# Designing a nanobody against O-acetyl-ADP-ribose deacetylase

The target, a bacterial O-acetyl-ADP-ribose deacetylase: MGLQFIKGDITEIKADVIVNAANTELKHGGGVARAILLKGGKIIQEESDKIGWVDLGDFAITSAGNLKAKKIVHIPTIDYKNSKKISYSMLESVLIKVFSWCKENKMKSIALPLLGTGVVGLEKERAKEIIKKVARDFEDLDVMVVEK

The starting nanobody, numbered sequentially along its chain: QVQLVESGGGLVQAGGSLRLSCAASGRTFDVFAVGWFRQAPGKEREFVAAIRRVLSETYYADSVKGRFTISRDNAKNTVYLQMNSLKPEDTAVYYCAAVTLGVGGRFKPELFDYWGQGTQVTVSS

Predicted structure:
């Protein structure tokens, strides 16, 4: 099992779990979130609206609609309401939680974008180092980091 | 579908303790979190405590922190609420609830799909 860095469209990846770079309100209006909503369908936003809010450092889960996944994990990277952004330490903490959830729920593969490296401004190489660090403890999980 | 049955309610003197149980049956592997809510006469149903499947993370309302402990026994599909140092203001009907949607750390009653019948807790002074 391993860690891969892939160039491509995360909405086309086949994996048990696809990670969305969300905001705390789960309003999927731009970037990866919009692409996931458009490809996966409105059920994703409907379920997200029911959930309503997810704090930075935590995550939420919806069905995957038309994506090639069992579930979407929504990790907020930005809180527009309170003008806050995910930190490196929050990124590490939430990835541990998500990968642990994958193990507990027998998910064998997960695809994620480089969280926090767009408008939020985390450095790509440092974000990759955090993902590598966390992935070392989850040997049975295939981790795909997907960059455009 | 999930069925939830609460037990352990009753009458107790202030300062005393009770342990509530919530036994789950049916499609319990789909449950993401179990929570306890309570409703006193004339008041809205309010959040008390929840436990998520992820790392067994626990959450408490401020009014019960340090006095109540939520825990889970996966072998029995049962969630417990240990209530210590009980006060008259803890008097309410306590409801167990379950949600299958992957909610974050905020637990509103509207999120929960399955509800038990409730168990009365009465704390006398």
């Amino acid at each position: 099992m391993g860690l891969q860095f892939i160039k491509g469209d995360i909405t086309e990846i086949k994996a048990d779990v696809i990670v969305n770079a969300a905001n705390t309100e789960l309003k999927h209006g731009g970037g990866v979130a919009r692409a996931i909503l458009l490809k996966g369908g409105k059920i994703i936003q409907e379920e997200s609206d029911k959930i309503g809010w997810v704090d930075l450092g935590d995550f939420a889960i919806t069905s995957a609609g038309n994506l090639k996944a069992k579930k979407i994990v929504h990790i907020p990277t930005i809180d527009y309401k309170n003008s806050k952004k995910i930190s490196y330490s929050m990124l590490e903490s939430v990835l541990i939680k998500v990968f642990s959830w994958c193990k507990e729920n027998k998910m064998k593969s997960i695809a994620l974008p480089l969280l926090g490296t767009g408008v939020v401004g985390l450095e790509k190489e440092r974000a990759k180092e955090i993902i590598k660090k966390v992935a070392r403890d989850f040997e049975d999980l295939d981790v795909m980091v997907v960059e455009k | 579908q999930v069925q939830l049955v609460e037990s352990g309610g009753g009458l107790v003197q202030a300062g005393g303790s009770l342990r509530l149980s919530c036994a789950a049956s049916g499609r319990t592997f789909d449950v993401f979190a179990v929570g306890w809510f309570r409703q006193a006469p004339g008041k809205e149903r309010e959040f008390v405590a929840a436990i998520r499947r992820v790392l067994s993370e626990t959450y408490y309302a401020d009014s019960v922190k340090g006095r109540f402990t939520i825990s889970r026994d996966n072998a029995k599909n049962t969630v417990y609420l240990q209530m210590n140092s009980l006060k008259p203001e803890d008097t309410a009907v306590y409801y167990c609830a379950a949600v299958t949607l992957g909610v974050g750390g905020r637990f509103k009653p509207e999120l929960f799909d399955y509800w038990g019948q409730g168990t009365q807790v009465t704390v006398s002074s």

All structures and binding effects described here are computed predictions, not measurements.

## Round 1

Q: In the binder's CDR2, R53 only grazes target E104 and N105. What is the expected affinity change for the R53N variant?

A: An increase. The new asparagine hydrogen bonds to target N105. An amide can both donate and accept hydrogen bonds, and this short one probably fits the spot better than a long, flexible arginine. The R53N variant becomes the baseline.

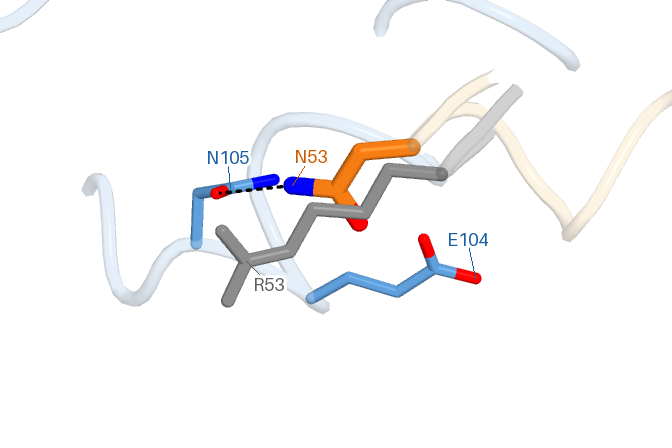
R53N beside target E104 and N105, with the old side chain gray, the new one orange and target residues blue. Only one of the repeated predictions is pictured each time, with dashes for its possible hydrogen bonds; a bond that most other predictions lack is treated as absent in the text.

## Round 2

Q: Binder E110, in CDR3, has no steady contact with the target. How would you describe the impact of E110D on binding?

A: Negligible, most likely. The aspartate keeps the negative charge and merely brushes target K50, so this position seems peripheral. The baseline keeps E110.

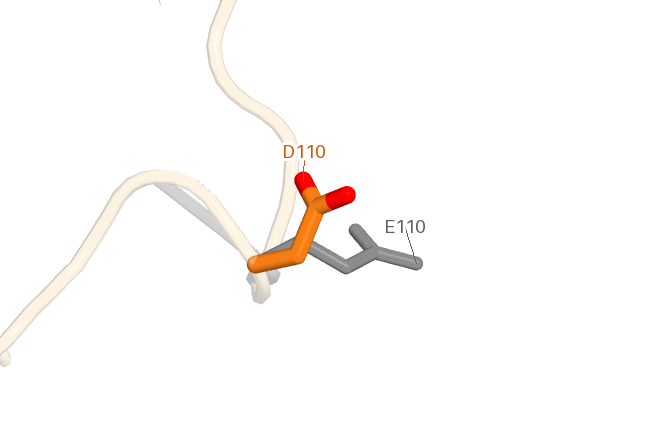
E110D, with no target residue close enough to be drawn.

## Round 3

Q: Binder N53 hydrogen bonds to target N105, while binder R106, in CDR3, rests on target W53 and forms a salt bridge with target D55. Should the variant with N53W and R106G be considered a downgrade from the baseline?

A: Yes, a large predicted downgrade, and it is set aside. No reliable binding pose emerges. Tryptophan may be too bulky for the asparagine's place, and glycine leaves no side chain to cover the target's tryptophan. Either could be responsible.

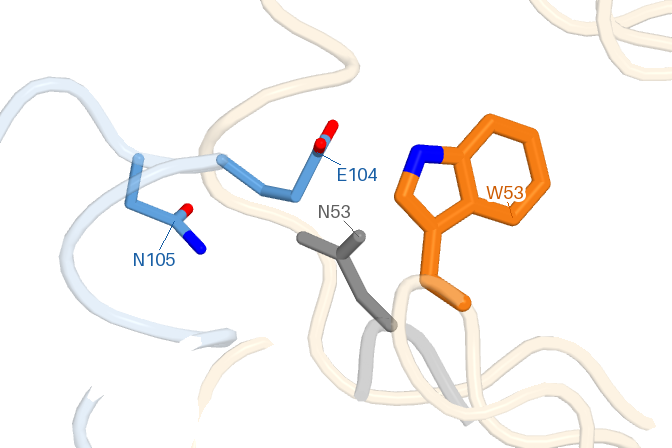
N53W near target E104 and N105.

## Round 4

Q: Binder F32, in CDR1, lies against target I61, and binder Y59, in CDR2, lightly touches target D58. Are F32W and Y59L together likely to strengthen binding?

A: No, they probably weaken it, so the baseline stays. The tryptophan reaches target F59, I61 and W101, and binder L101 picks up target T62. However, the leucine at 59 makes no steady contact, and binder E57 no longer packs against target K97 or sits near the like-charged target D58. These mixed changes do not clearly explain the decline.

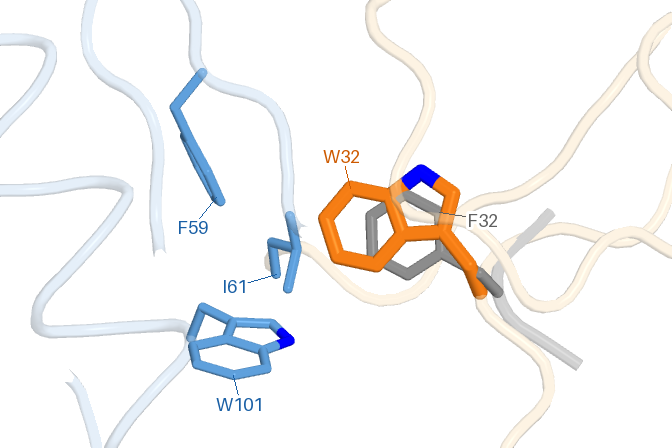
F32W among target F59, I61 and W101.

## Round 5

Q: Binder R52, in CDR2, forms a salt bridge with target D58, and binder V103, in CDR3, skims target I51 and F59. What is the expected affinity change with R52F and V103I?

A: A large decrease, and neither is kept. The variant cannot be placed on the target with confidence. Phenylalanine has no charge to offer the aspartate, which makes R52F the natural suspect, though the extra bulk of V103I may also matter.

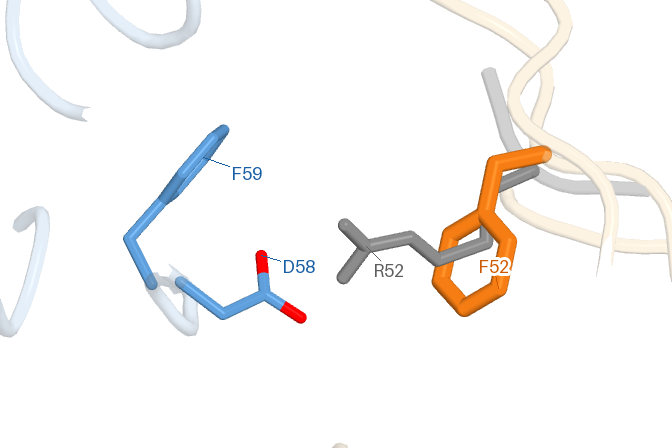
R52F near target D58 and F59, with the variant laid onto the baseline's pose.

## Round 6

Q: Binder R52 pairs with target D58, and its neighbor N53 bonds to target N105. How would you describe the impact of R52L and N53V on binding?

A: Strongly negative, most likely, so the baseline stands. No dependable pose is found. Leucine and valine can make neither salt bridges nor side-chain hydrogen bonds, so both target residues presumably lose their polar partners.

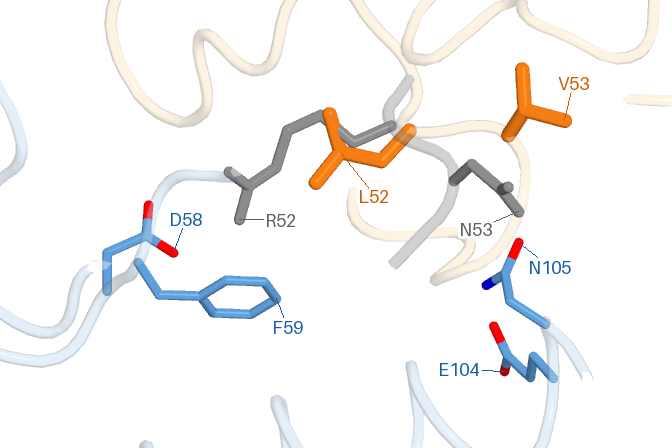
R52L and N53V near target D58, F59, E104 and N105, overlaid on the baseline's pose.

## Round 7

Q: Binder F32 contacts target I61, and binder R106 engages target W53 and D55. Should the variant with F32I and R106N count as a downgrade?

A: Yes, a severe one by prediction, and it is dropped. Its position on the target is uncertain. Both substitutions replace a large, flat group with something smaller, which may leave target I61 and W53 poorly covered. Their separate effects are unknown.

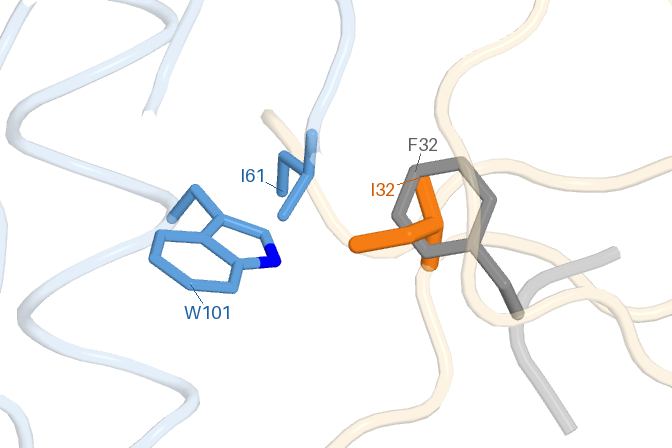
F32I near target I61 and W101.

## Round 8

Q: Binder R52 bridges to target D58, and binder L101, in CDR3, nestles against E47, K50 and I51 on a target helix. Are R52K and L101F likely to strengthen binding?

A: No, they probably weaken it greatly, and neither is carried forward. Lysine preserves the salt bridge, but the phenylalanine packs only against target I51. Elsewhere, binder F32 gains target F59, binder L55 gains target K97, and binder Y59 hydrogen bonds to target D58. Meanwhile binder N53 loses its bond to target N105, and binder V54 and E57 lose their packing on target F59 and K97, respectively.

The rigid ring may fit the helix poorly, or lysine may hold CDR2 differently from arginine. Keeping the charge pair is not enough in this combination.

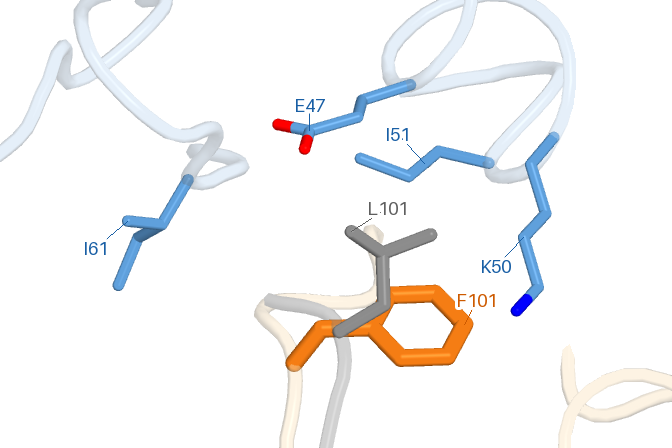
L101F beside target E47, K50, I51 and I61.

## Round 9

Q: In CDR3, the backbone of binder G105 hydrogen bonds to target D58, and binder L111 just reaches target K50 and I51. What is the expected affinity change with G105S and L111V?

A: An increase. The serine hydrogen bonds to target D55, and the valine packs against target K50, whose long hydrocarbon stem suits a nonpolar partner. Either change could account for the gain. Binder R106 loses its salt bridge to target D55, which suggests that this charge pair is dispensable. Both substitutions join the baseline.

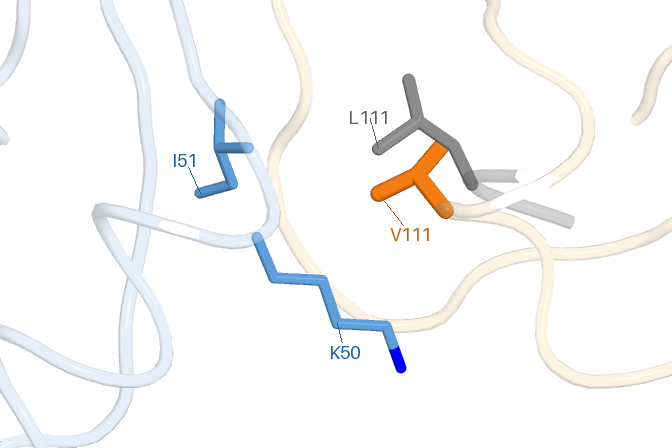
L111V beside target K50 and I51.

## Round 10

Q: Binder G102, in CDR3, makes a backbone-to-backbone hydrogen bond with I61 on a target strand. How would you describe the impact of G102W on binding?

A: Very negative, most likely, so glycine stays. The tryptophan spreads over target D58, F59, A60 and I61 and hydrogen bonds to the backbone of target F59. Binder V54 and L55 also gain packing on target W101 and K97, respectively. Yet the backbone bond to target I61 is gone.

Glycine probably lets the loop lie close to the strand, a fit that added surface contact does not replace.

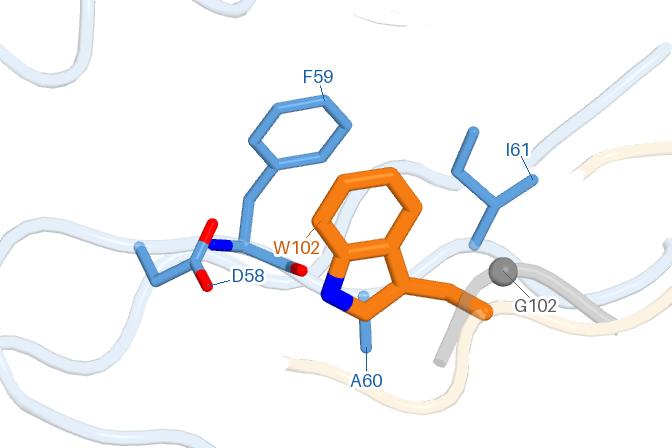
G102W against target D58, F59, A60 and I61.

## Round 11

Q: Binder L55, in CDR2, sits on target S100 and makes a backbone hydrogen bond to target E104. Binder V111 leans on target K50. Is the variant with L55G and V111T a downgrade from the baseline?

A: Yes, a steep predicted downgrade, and it goes no further. No convincing pose is obtained. Glycine removes the leucine's packing and may loosen the loop, while threonine puts a hydroxyl where valine offers a methyl group. Either loss of nonpolar surface could contribute.

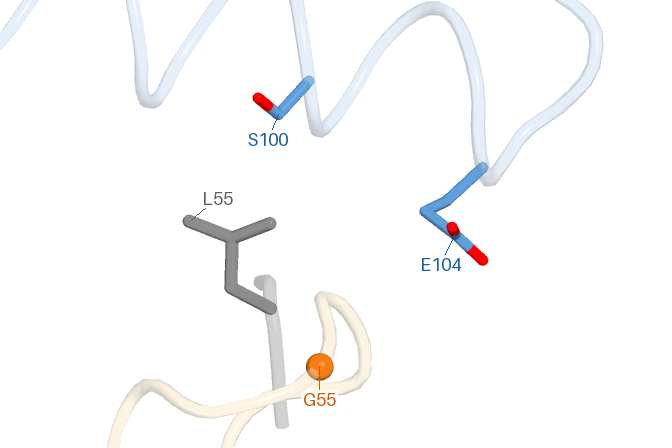
L55G near target S100 and E104.

## Round 12

Q: Binder F32 packs against target I61, and binder G102 bonds to that same residue's backbone. Are F32R and G102E likely to strengthen binding?

A: No, they probably weaken it substantially, leaving the baseline unchanged. The arginine forms a salt bridge with target E104. The glutamate keeps the backbone bond and lies against target F59, I61 and W101. Binder L55 gains target K97, and binder R106 regains its bridge to target D55. However, binder N53 loses target N105, and binder L101 loses target E47 and K50.

Burying a carboxylate on a hydrophobic patch is probably costly, as may be losing the phenylalanine there.

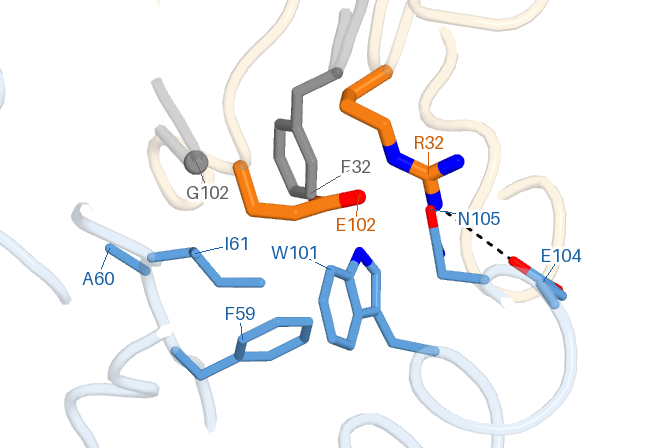
F32R and G102E among target F59, A60, I61, W101, E104 and N105.

## Round 13

Q: Binder R52 pairs with target D58, close to the like-charged target K97, and binder N53 bonds to target N105. What is the expected affinity change with R52S and N53P?

A: A large decrease, with no trustworthy pose, so neither is adopted. Serine removes any repulsion from the lysine but also gives up the salt bridge. Proline lacks asparagine's hydrogen-bonding side chain and may distort CDR2.

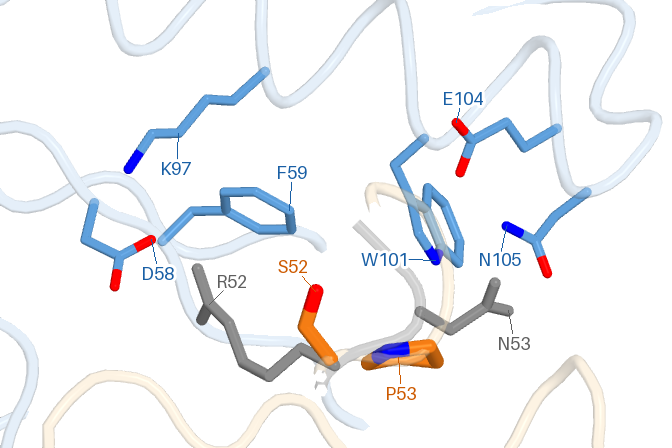
R52S and N53P near target D58, F59, K97, W101, E104 and N105, superimposed on the baseline's pose.

## Round 14

Q: Binder V111 rests against target K50. How would you describe the impact of V111I on binding?

A: Negligible, most likely. Isoleucine makes only glancing contact with target K50 and I51. It shares valine's branched, nonpolar character, and its extra carbon seems to add nothing useful. The baseline keeps valine.

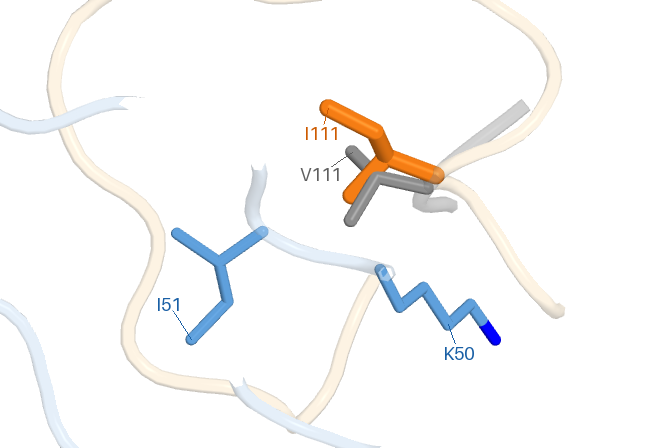
V111I beside target K50 and I51.

## Round 15

Q: Binder S105 hydrogen bonds to target D55, and binder R106 lies on target W53. Should the variant with S105R and R106Y be considered a downgrade?

A: No, a predicted upgrade, and it becomes the baseline. The tyrosine packs against target W53 and D55 and hydrogen bonds to the latter, while the new arginine only grazes target D55 and D58. Binder F32 also gains contact with target W101.

Tyrosine plausibly suits this loop by offering a ring to the tryptophan and a polar group to the aspartate. The arginine keeps a positive charge near the acidic residues, so it may share the credit.

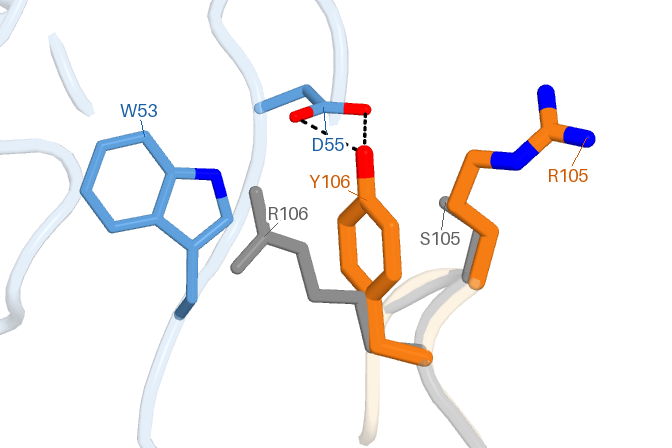
S105R and R106Y beside target W53 and D55.

## What this target wants from a binder

The best design comes from round 15 and carries R53N, G105R, R106Y and L111V relative to the start. It is predicted to bind far better than the starting nanobody, with a confidently modelled interface.

Its sequence: QVQLVESGGGLVQAGGSLRLSCAASGRTFDVFAVGWFRQAPGKEREFVAAIRNVLSETYYADSVKGRFTISRDNAKNTVYLQMNSLKPEDTAVYYCAAVTLGVGRYFKPEVFDYWGQGTQVTVSS

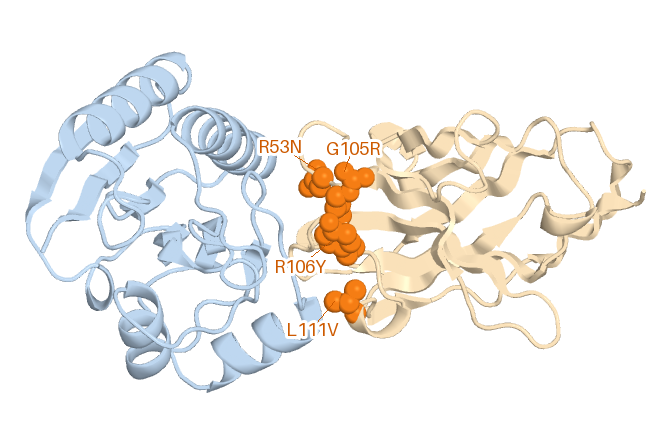
The final complex, with the target pale blue, the binder pale orange and side chains that differ from the start as orange spheres.

In CDR1, the predictions favor binder F32 on the hydrophobic patch of target F59, I61 and W101. In CDR2, they favor arginine at binder 52 for target D58 and a small amide at binder 53 for target N105. Nonpolar binder V54 covers target F59 and K97, binder L55 covers target S100, and acidic binder E57 pairs with target K97.

In CDR3, they favor leucine at binder 101 against the target helix, and glycine at 102 for backbone pairing with target I61. Binder 106 seems to need a large, flat side chain over target W53, with tyrosine also satisfying target D55. Target K50 takes a branched nonpolar residue at binder 111 and a salt bridge from binder D113.

The predictions argue against bulk at binder 102, charge on the hydrophobic patch, small residues at 106, and stripping the polar groups from 52 and 53. Only the first of these rests on a lone substitution; the others are inferred from pairs. Added contacts alone are a poor guide here, since several variants gain them while disturbing existing ones and are predicted to bind worse.